Biochemist: How does a small protein grip a site that mixes an exposed strand edge, greasy patches and charges of both signs? The target is a phosphotransferase from Gammaproteobacteria, and the design is a 64-residue minibinder.

Target: MCLLEAVLAWDEQTIRCTTDSHRDPRNPLRSDERLSALHLCEYGAQAMAVHGGLLARLEHGGTAAPGMLAALREVEFAVERIDDIEGPLTVVAHKKIVGPTGWLYEFEVAAGARWLARGRVSVIRP

Starting binder: VTTLAALLVGLAAALSKSKSPEDFKEAVRAAQKMYDENPDQPYEVSVEETPDGRFRLDIILKGQ

Here is the predicted structure of the unmutated complex.
């Protein structure tokens, strides 16, 4: 299931994505007709995954190596739910650390100028 | 649905039953206890409500 709809821009360090999927009543992450802001962590993780795939294609024409979630760290939320937020979400992920055993990104999600979540996501190579 | 998404669905369901600040704090503690006591769950989960009504989440792979 892909929560992100488009890549607006990216370079070797950063990716910016956009989506309206938080407003889709058929979003499978909804519970009791609400979409919890906790799911913005999955939006951030997917932006990291997309960025990894783009970097892999740029560097060697291949696909990104698989990773296992190692941590979500200090993810702060400004809201409790996002299904009722008007306008598209912007999801930005910044590559911070890349090593042989894993990588770390910071991410943030906003609706216009209104930030909704921010934190760190890291993965390890299995 | 990814492993992260499934974990977040369960956590969100536990927290959505909160009706008050005290109930929310109890839901956070219950969610943390549930994940800590599940031998098949590979992550430690911490959810805290900040004084200004926001909340903070940490999910960390055990033994990393």
């Amino acid at each position: 299931m892909c929560l992100l709809e488009a890549v607006l821009a990216w370079d070797e360090q950063t990716i910016r994505c956009t989506t309206d999927s938080h407003r889709d009543p058929r979003n499978p992450l909804r519970s009791d007709e609400r979409l919890s802001a906790l799911h913005l962590c999955e939006y951030g993780a997917q932006a990291m995954a997309v960025h990894g795939g783009l970097l892999a294609r740029l560097e060697h024409g291949g696909t990104a190596a698989p990773g296992m979630l190692a941590a979500l760290r200090e993810v702060e939320f400004a809201v409790e739910r996002i299904d009722d937020i008007e306008g598209p979400l912007t999801v930005v992920a910044h590559k911070k650390i890349v090593g042989p055993t894993g990588w770390l990104y910071e991410f943030e999600v906003a609706a216009g100028a209104r930030w909704l979540a921010r934190g760190r996501v890291s993965v390890i190579r299995p | 649905v990814t492993t992260l998404a499934a974990l977040l669905v369960g956590l969100a369901a536990a927290l959505s039953k909160s009706k008050s600040p005290e109930d929310f704090k109890e839901a956070v503690r219950a969610a943390q206890k549930m994940y800590d006591e599940n031998p098949d769950q590979p992550y430690e989960v911490s959810v805290e409500e900040t004084p200004d009504g926001r909340f903070r989440l940490d999910i960390i792979l055990k033994g990393q």

Structural biologist: It has to satisfy backbone hydrogen bonds and side chains together. Here the binder's second strand pairs with the target's edge, while its first helix lies against target Leu38 and His39. All the structures and binding effects we discuss are computed, not measured. Each candidate is compared with the reference, the best design so far.

Biochemist: The first candidate changes binder Val9 to Lys, Ser16 to Arg and Ile60 to Val. What happens?

Structural biologist: On the helix, Val9 grazes target Leu29 and His39, and Ser16 grazes target Asp32; on the strand, Ile60 touches target Arg73. Predicted binding is stronger, so this becomes the reference. Lys9 hydrogen-bonds to the target's Pro28 backbone, Arg16 forms a salt bridge with Asp32, and Val60 adds target Ala71. The polar links may help, though no change is tested alone.

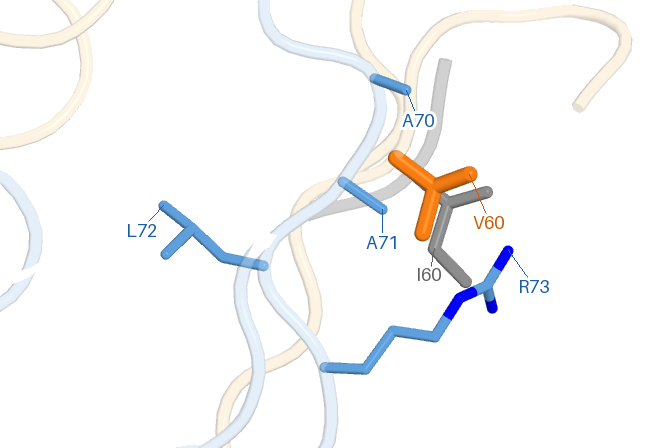
Binder Ile60 to Val beside target Ala71 and Arg73, with the old side chain gray, the new one orange and the target blue. These views use one predicted model apiece and draw its polar contacts as dashes; the text goes by what most predictions agree on, which may be fewer bonds.

Biochemist: What about Lys9 to Arg, Leu11 to Ile, Arg16 to Asp and Asp58 to Asn?

Structural biologist: Lys9 and Arg16 hold those new links, Leu11 brushes target Leu38, and Asp58 meets the target's Arg73 and Glu74 backbone. The set is predicted to impair binding. Asp16 pairs with target Arg34 but sits near target Asp32, where repulsion is plausible. Arg9 also loses target His39, and Asn58 loses Arg73.

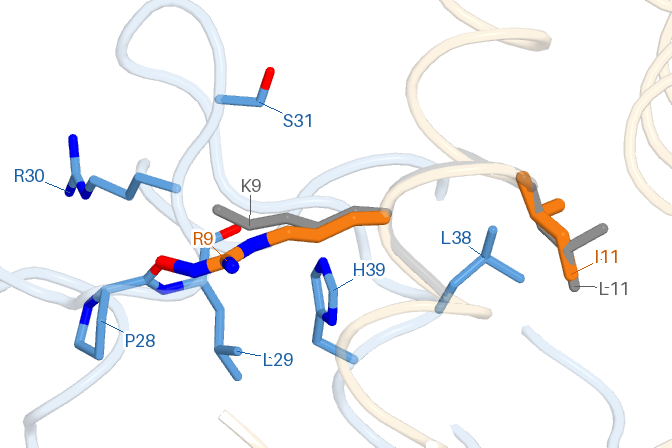
Binder Lys9 to Arg and Leu11 to Ile, with target Pro28, Leu29, Leu38 and His39.

Biochemist: And Glu22 to Leu with Arg56 to Lys?

Structural biologist: Loop residue Glu22 has no lasting contact, while strand residue Arg56 touches target Glu74 and Glu76, bridging only to Glu76. The calculation favors the pair, and both join the reference. Lys56 bridges to both glutamates, Leu22 rests on target Val79, and binder Pro21 reaches target Glu80. Better charge pairing, the added hydrophobic contact or both could be responsible.

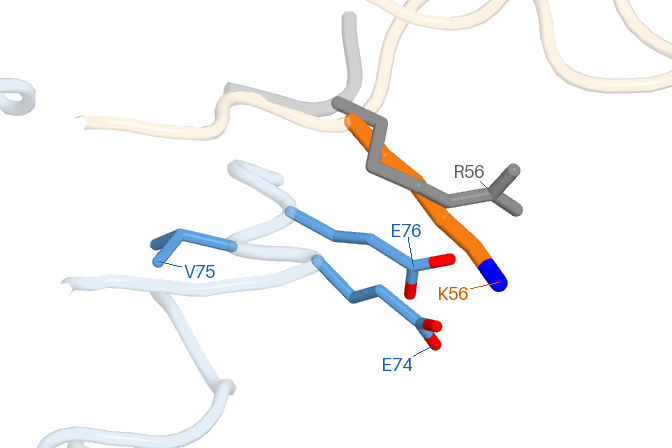
Binder Arg56 to Lys opposite target Glu74 and Glu76.

Biochemist: Suppose we take Val1 to Met, Phe24 to Tyr and Leu61 to Arg.

Structural biologist: Val1 skims target Pro28, Phe24 in the second helix has no steady partner, and strand residue Leu61 lies against target Met68 and Ala70. Predicted binding is much weaker. Arg61 retains the leucine's contacts, and binder Leu22 leaves target Val79, which hardly explains so large a drop.

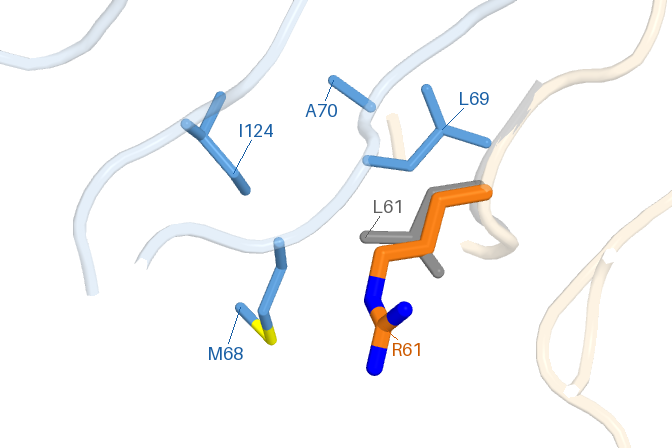
Binder Leu61 to Arg beside target Met68 and Ala70.

Biochemist: What if Val1 to Met and Leu61 to Arg come with Glu44 to Asp?

Structural biologist: Glu44, on the first strand, makes no persistent target contact. This combination is strongly disfavored by the calculation. Asp44 finds no partner either, and binder Pro21, Leu22 and Phe55 lose their packing, suggesting a shift away from the changed sites.

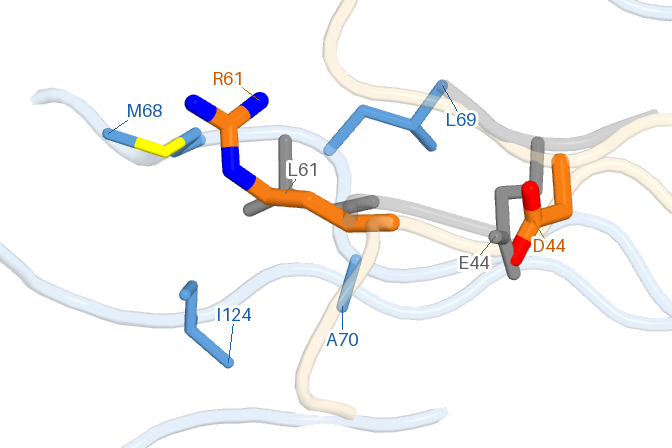
Binder Leu61 to Arg and Glu44 to Asp, with target Met68 and Ala70.

Biochemist: And Tyr43 to Phe with Leu61 to Arg?

Structural biologist: Tyr43, on the first strand, touches target Leu69 and hydrogen-bonds to its backbone. The pair is predicted to destabilize the complex greatly. Phe43, lacking the hydroxyl, loses that bond, while Arg61 makes one to the same residue. Binder Pro21, Leu22 and Phe55 again lose contacts, which may matter more than the local exchange.

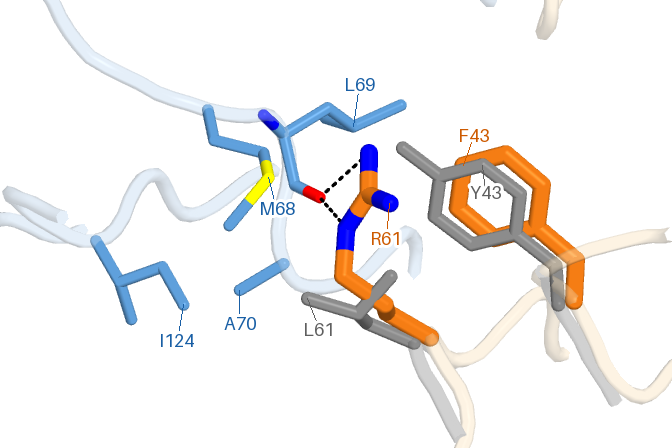
Binder Leu61 to Arg and Tyr43 to Phe around target Met68, Leu69 and Ala70.

Biochemist: How do Lys9 to His, Arg54 to Gln, Asp58 to Asn and Leu61 to Glu fare?

Structural biologist: Arg54 only grazes target Phe77 and Ala78; the others touch target Pro28, Arg73 and Met68, respectively. Predicted binding is far weaker. All three of those contacts disappear, so the cost may be spread across helix and strand.

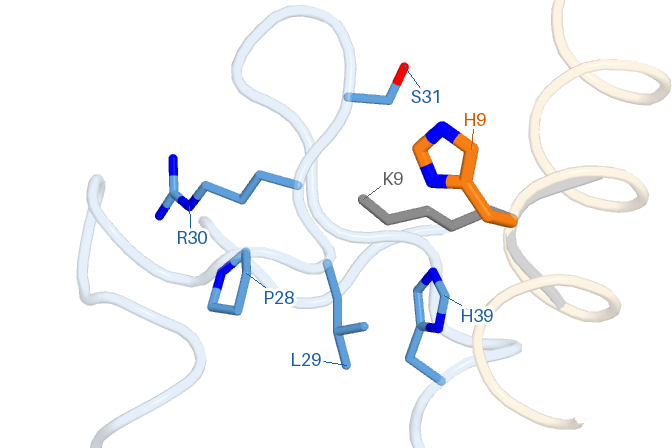
Binder Lys9 to His near target Pro28, Leu29 and His39.

Biochemist: What about Thr2 to Ser and Ala13 to Glu?

Structural biologist: Thr2, just before the helix, brushes target Glu42, and helical Ala13 has no regular partner. The calculation strongly disfavors them. Ser2 hydrogen-bonds to Glu42 and Glu13 to target Ser31, but binder Lys9 loses target His39 and binder Leu22 loses target Val79. Since water competes for polar groups, the new bonds may not repay the lost packing.

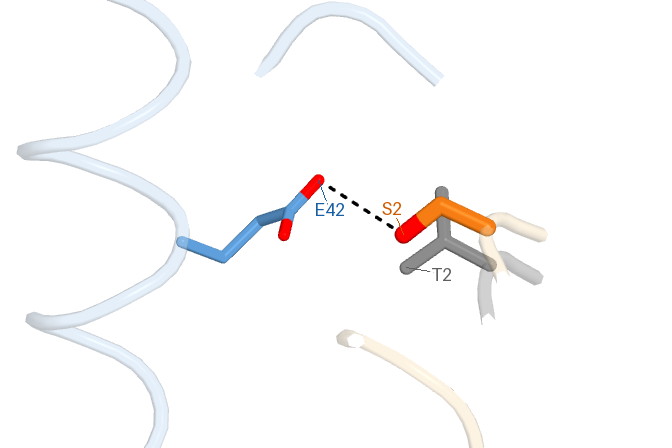
Binder Thr2 to Ser beside target Glu42.

Biochemist: Consider Ala12 to Asp, Arg16 to Gln, Arg54 to Leu and Lys56 to Gln.

Structural biologist: Ala12 lightly touches target Ser36 and Leu38, Arg54 is peripheral, and Arg16 and Lys56 supply salt bridges. This is predicted to impair binding severely. Asp12 pairs with target Arg34, and Leu54 meets target Ala78 and Trp115. However, the neutral glutamines give up bridges to target Asp32, Glu74 and Glu76, probably the greater loss.

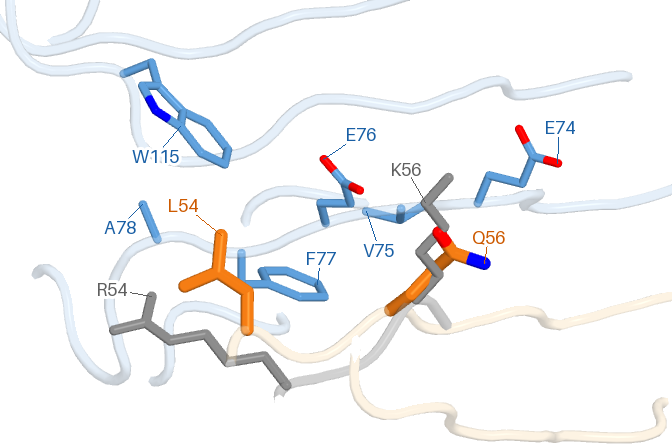
Binder Lys56 to Gln and Arg54 to Leu, with target Glu74, Glu76, Ala78 and Trp115.

Biochemist: And Leu4 to Met, Lys9 to Arg, Leu57 to Ile and Val60 to Ala?

Structural biologist: Leu4 contacts target Glu42, Leu69 and Leu72, Lys9 holds the target's Pro28 loop, and Leu57 and Val60 cover target Phe77 and Ala71. Predicted binding is much weaker. Both strand positions keep their partners, but Met4 loses Glu42 and Arg9 releases the loop, so the trouble may lie in the helix.

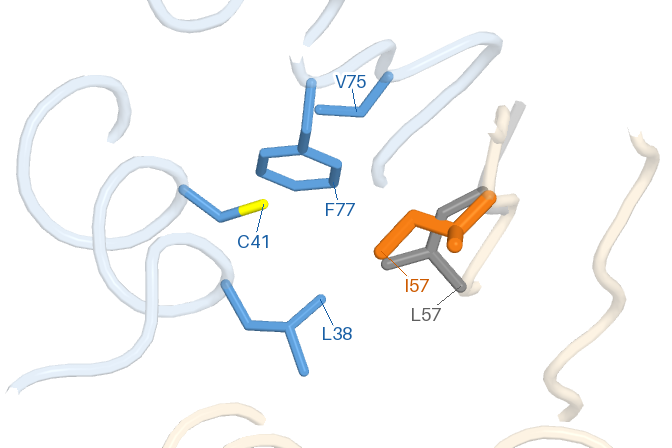
Binder Leu57 to Ile among target Leu38, Cys41, Val75 and Phe77.

Biochemist: What do Lys56 to Gln and Ile59 to Phe do?

Structural biologist: Lys56 bridges the two target glutamates, and Ile59 meets target Leu72 through both backbone and side chain. The changes are predicted to destabilize the complex markedly. Phe59 preserves those contacts, whereas Gln56 touches the glutamates without pairing charges. Lost attraction is a likely cause, though the bulkier ring may contribute.

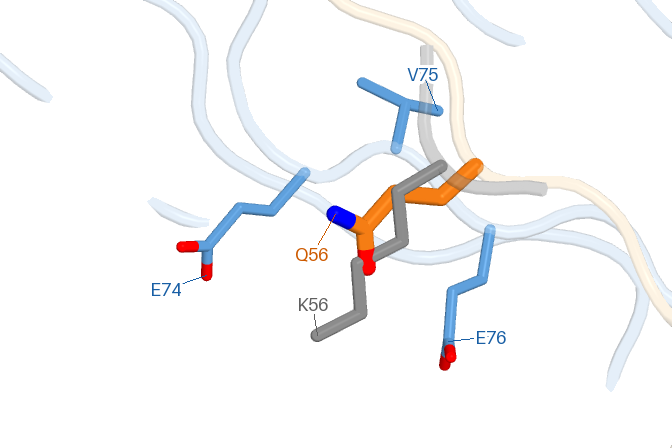
Binder Lys56 to Gln opposite target Glu74 and Glu76.

Biochemist: How about Ile59 to Val with Gln64 to Arg?

Structural biologist: Ile59 sits on target Leu72, and terminal Gln64 on target Ile124. The calculation heavily disfavors this candidate. Both replacements keep those partners, while binder Arg16 and Pro21 lose some packing. The contacts offer no clear explanation.

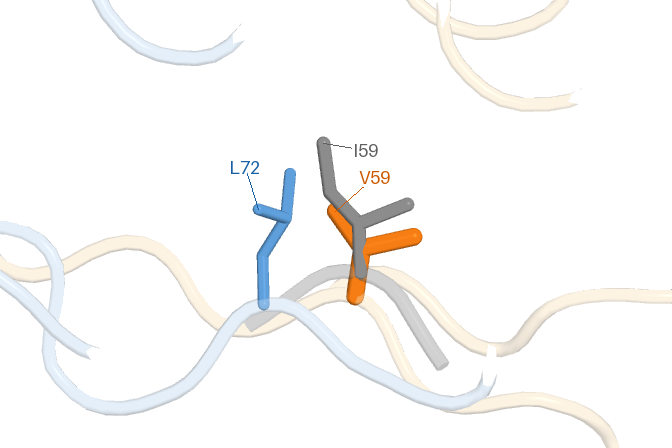
Binder Ile59 to Val against target Leu72.

Biochemist: And Lys56 to Arg, Ile59 to Met and Val60 to Ile?

Structural biologist: Their target partners are the glutamate pair, Leu72 and Ala71, respectively. Predicted binding is far weaker. Arg56 forms neither salt bridge, Ile60 trades Ala71 for target Arg73, and Met59 keeps Leu72 while binder Leu4 loses it. Positive charge alone seems insufficient at position 56; geometry probably matters too.

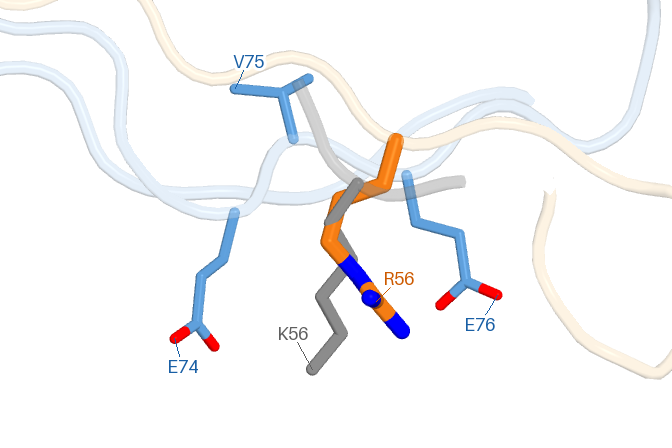
Binder Lys56 to Arg beside target Glu74 and Glu76.

Biochemist: Take Arg16 to Leu, Leu22 to Val, Asp58 to Thr and Val60 to Phe.

Structural biologist: In that order, the originals contact target Asp32, Val79, Arg73 and Ala71. The set is predicted to impair binding greatly. Thr58 and Phe60 maintain their contacts, but Leu16 cannot form a salt bridge, and Val22 no longer reaches Val79, perhaps because it is shorter.

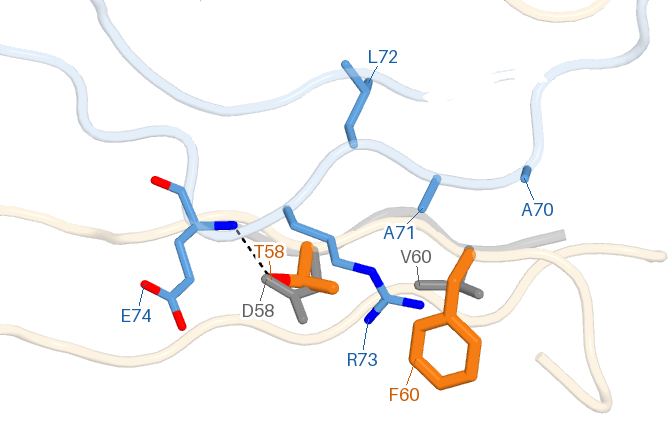
Binder Asp58 to Thr and Val60 to Phe along target Ala70 through Glu74.

Biochemist: What follows from Arg54 to Ser, Lys56 to Arg, Val60 to Ile and Gln64 to Met?

Structural biologist: Arg54 skims target Phe77, and the rest engage the target's glutamate pair, Ala71 and Ile124. This candidate is strongly disfavored by the calculation. Arg56 bridges only to target Glu76, and Ile60 again moves to target Arg73, which binder Asp58 loses. Restoring those two starting residues may worsen the strand's fit.

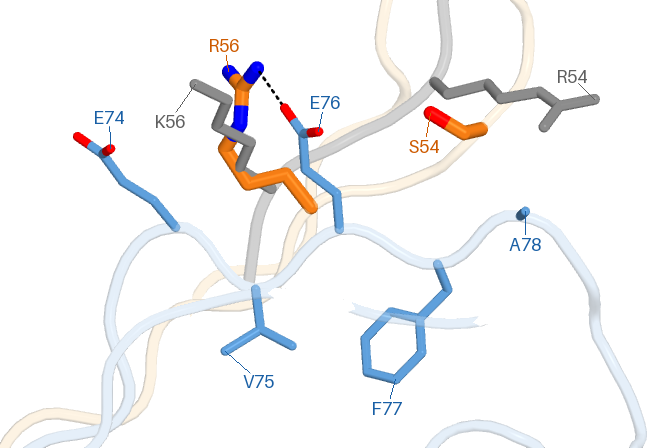
Binder Lys56 to Arg and Arg54 to Ser along target Glu74 through Ala78.

Biochemist: And Arg54 to Phe, Leu61 to Ile and Gln64 to Trp?

Structural biologist: Arg54 brushes target Phe77 and Ala78, Leu61 covers target Met68 and Ala70, and Gln64 touches target Ile124. Predicted binding is much weaker. Phe54 packs more closely and Ile61 adds target Leu69, yet binder Pro21 and Leu22 disengage. The extra hydrophobic contact apparently fails to compensate.

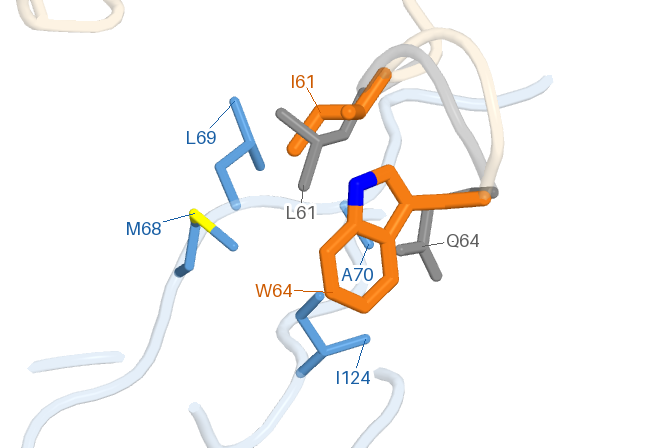
Binder Leu61 to Ile and Gln64 to Trp, with target Met68, Leu69 and Ile124.

Biochemist: What about Leu8 to Ile, Leu11 to Ile, Phe55 to Tyr and Lys56 to Leu?

Structural biologist: Both leucines face target Leu38, Phe55 rests on target Phe77, and Lys56 pairs with the glutamates. The changes are predicted to destabilize the complex substantially. Both isoleucines contact Leu38, but Tyr55 leaves Phe77 and Leu56 has no charge to offer, making the strand the likelier source of harm.

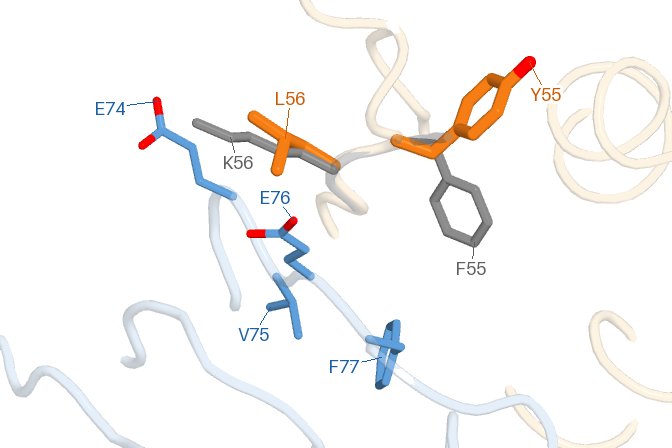
Binder Lys56 to Leu and Phe55 to Tyr along target Glu74 through Phe77.

Biochemist: And Thr3 to Pro, Phe24 to Tyr, Tyr43 to Phe and Leu61 to Arg?

Structural biologist: Thr3 and Phe24 lack steady target contacts, Tyr43 bonds to target Leu69, and Leu61 lies on target Met68 and Ala70. The combination is predicted to improve binding and becomes the reference. Phe43 rests on Leu69 while Arg61 bonds to its backbone, as when those two changes came alone and fared poorly. Now, though, binder Pro21, Leu22 and Phe55 stay engaged. Pro3 and Tyr24 make the difference, singly or together, without any steady target contact. Proline may settle the start of the helix, but that is conjecture.

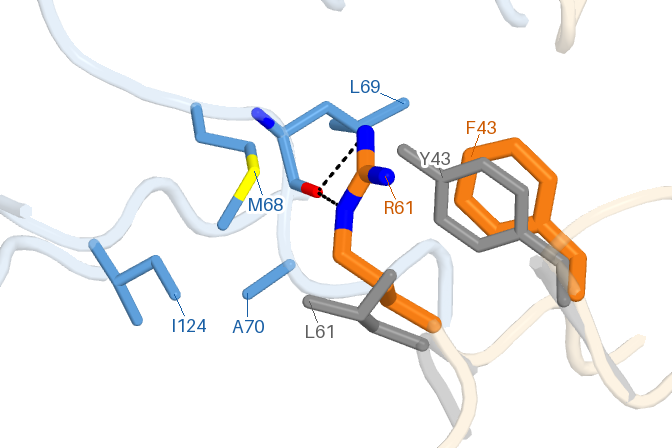
Binder Leu61 to Arg and Tyr43 to Phe beside target Met68, Leu69 and Ala70.

Biochemist: Which design is best overall?

Structural biologist: That one, with a confidently modelled interface and far stronger predicted binding than the start. It carries Pro3, Lys9, Arg16, Leu22, Tyr24, Phe43, Lys56, Val60 and Arg61.

Final binder: VTPLAALLKGLAAALRKSKSPLDYKEAVRAAQKMYDENPDQPFEVSVEETPDGRFKLDIVRKGQ

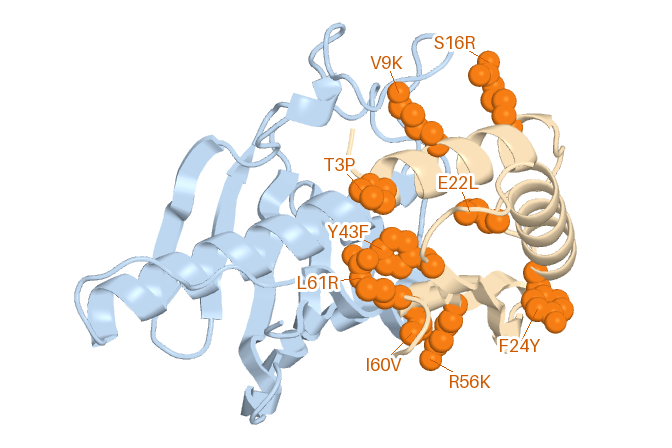
The whole final complex, with the target pale blue, the binder pale orange and side chains that differ from the start as orange spheres.

Biochemist: So what does this target want from a binder?

Structural biologist: The predictions favor a strand paired through the backbones of binder positions 57, 59 and 61, supported by hydrophobic side chains: Phe55 and Leu57 on target Phe77, Ile59 and Leu4 on target Leu72, Phe43 on target Leu69, Leu8 on target Leu38, and a compact Val60 on target Ala71. Around these, they favor Lys56 by target Glu74 and Glu76, Arg16 by target Asp32, Lys9 at the target's Pro28 backbone, and Leu22 reaching target Val79.

They disfavor candidates that remove those positive charges, swap either lysine for arginine, or pull the Leu22 loop away, even when new contacts form elsewhere. Arg61 is favored in only one combination, and because every change comes with others, each preference may depend on the surrounding sequence.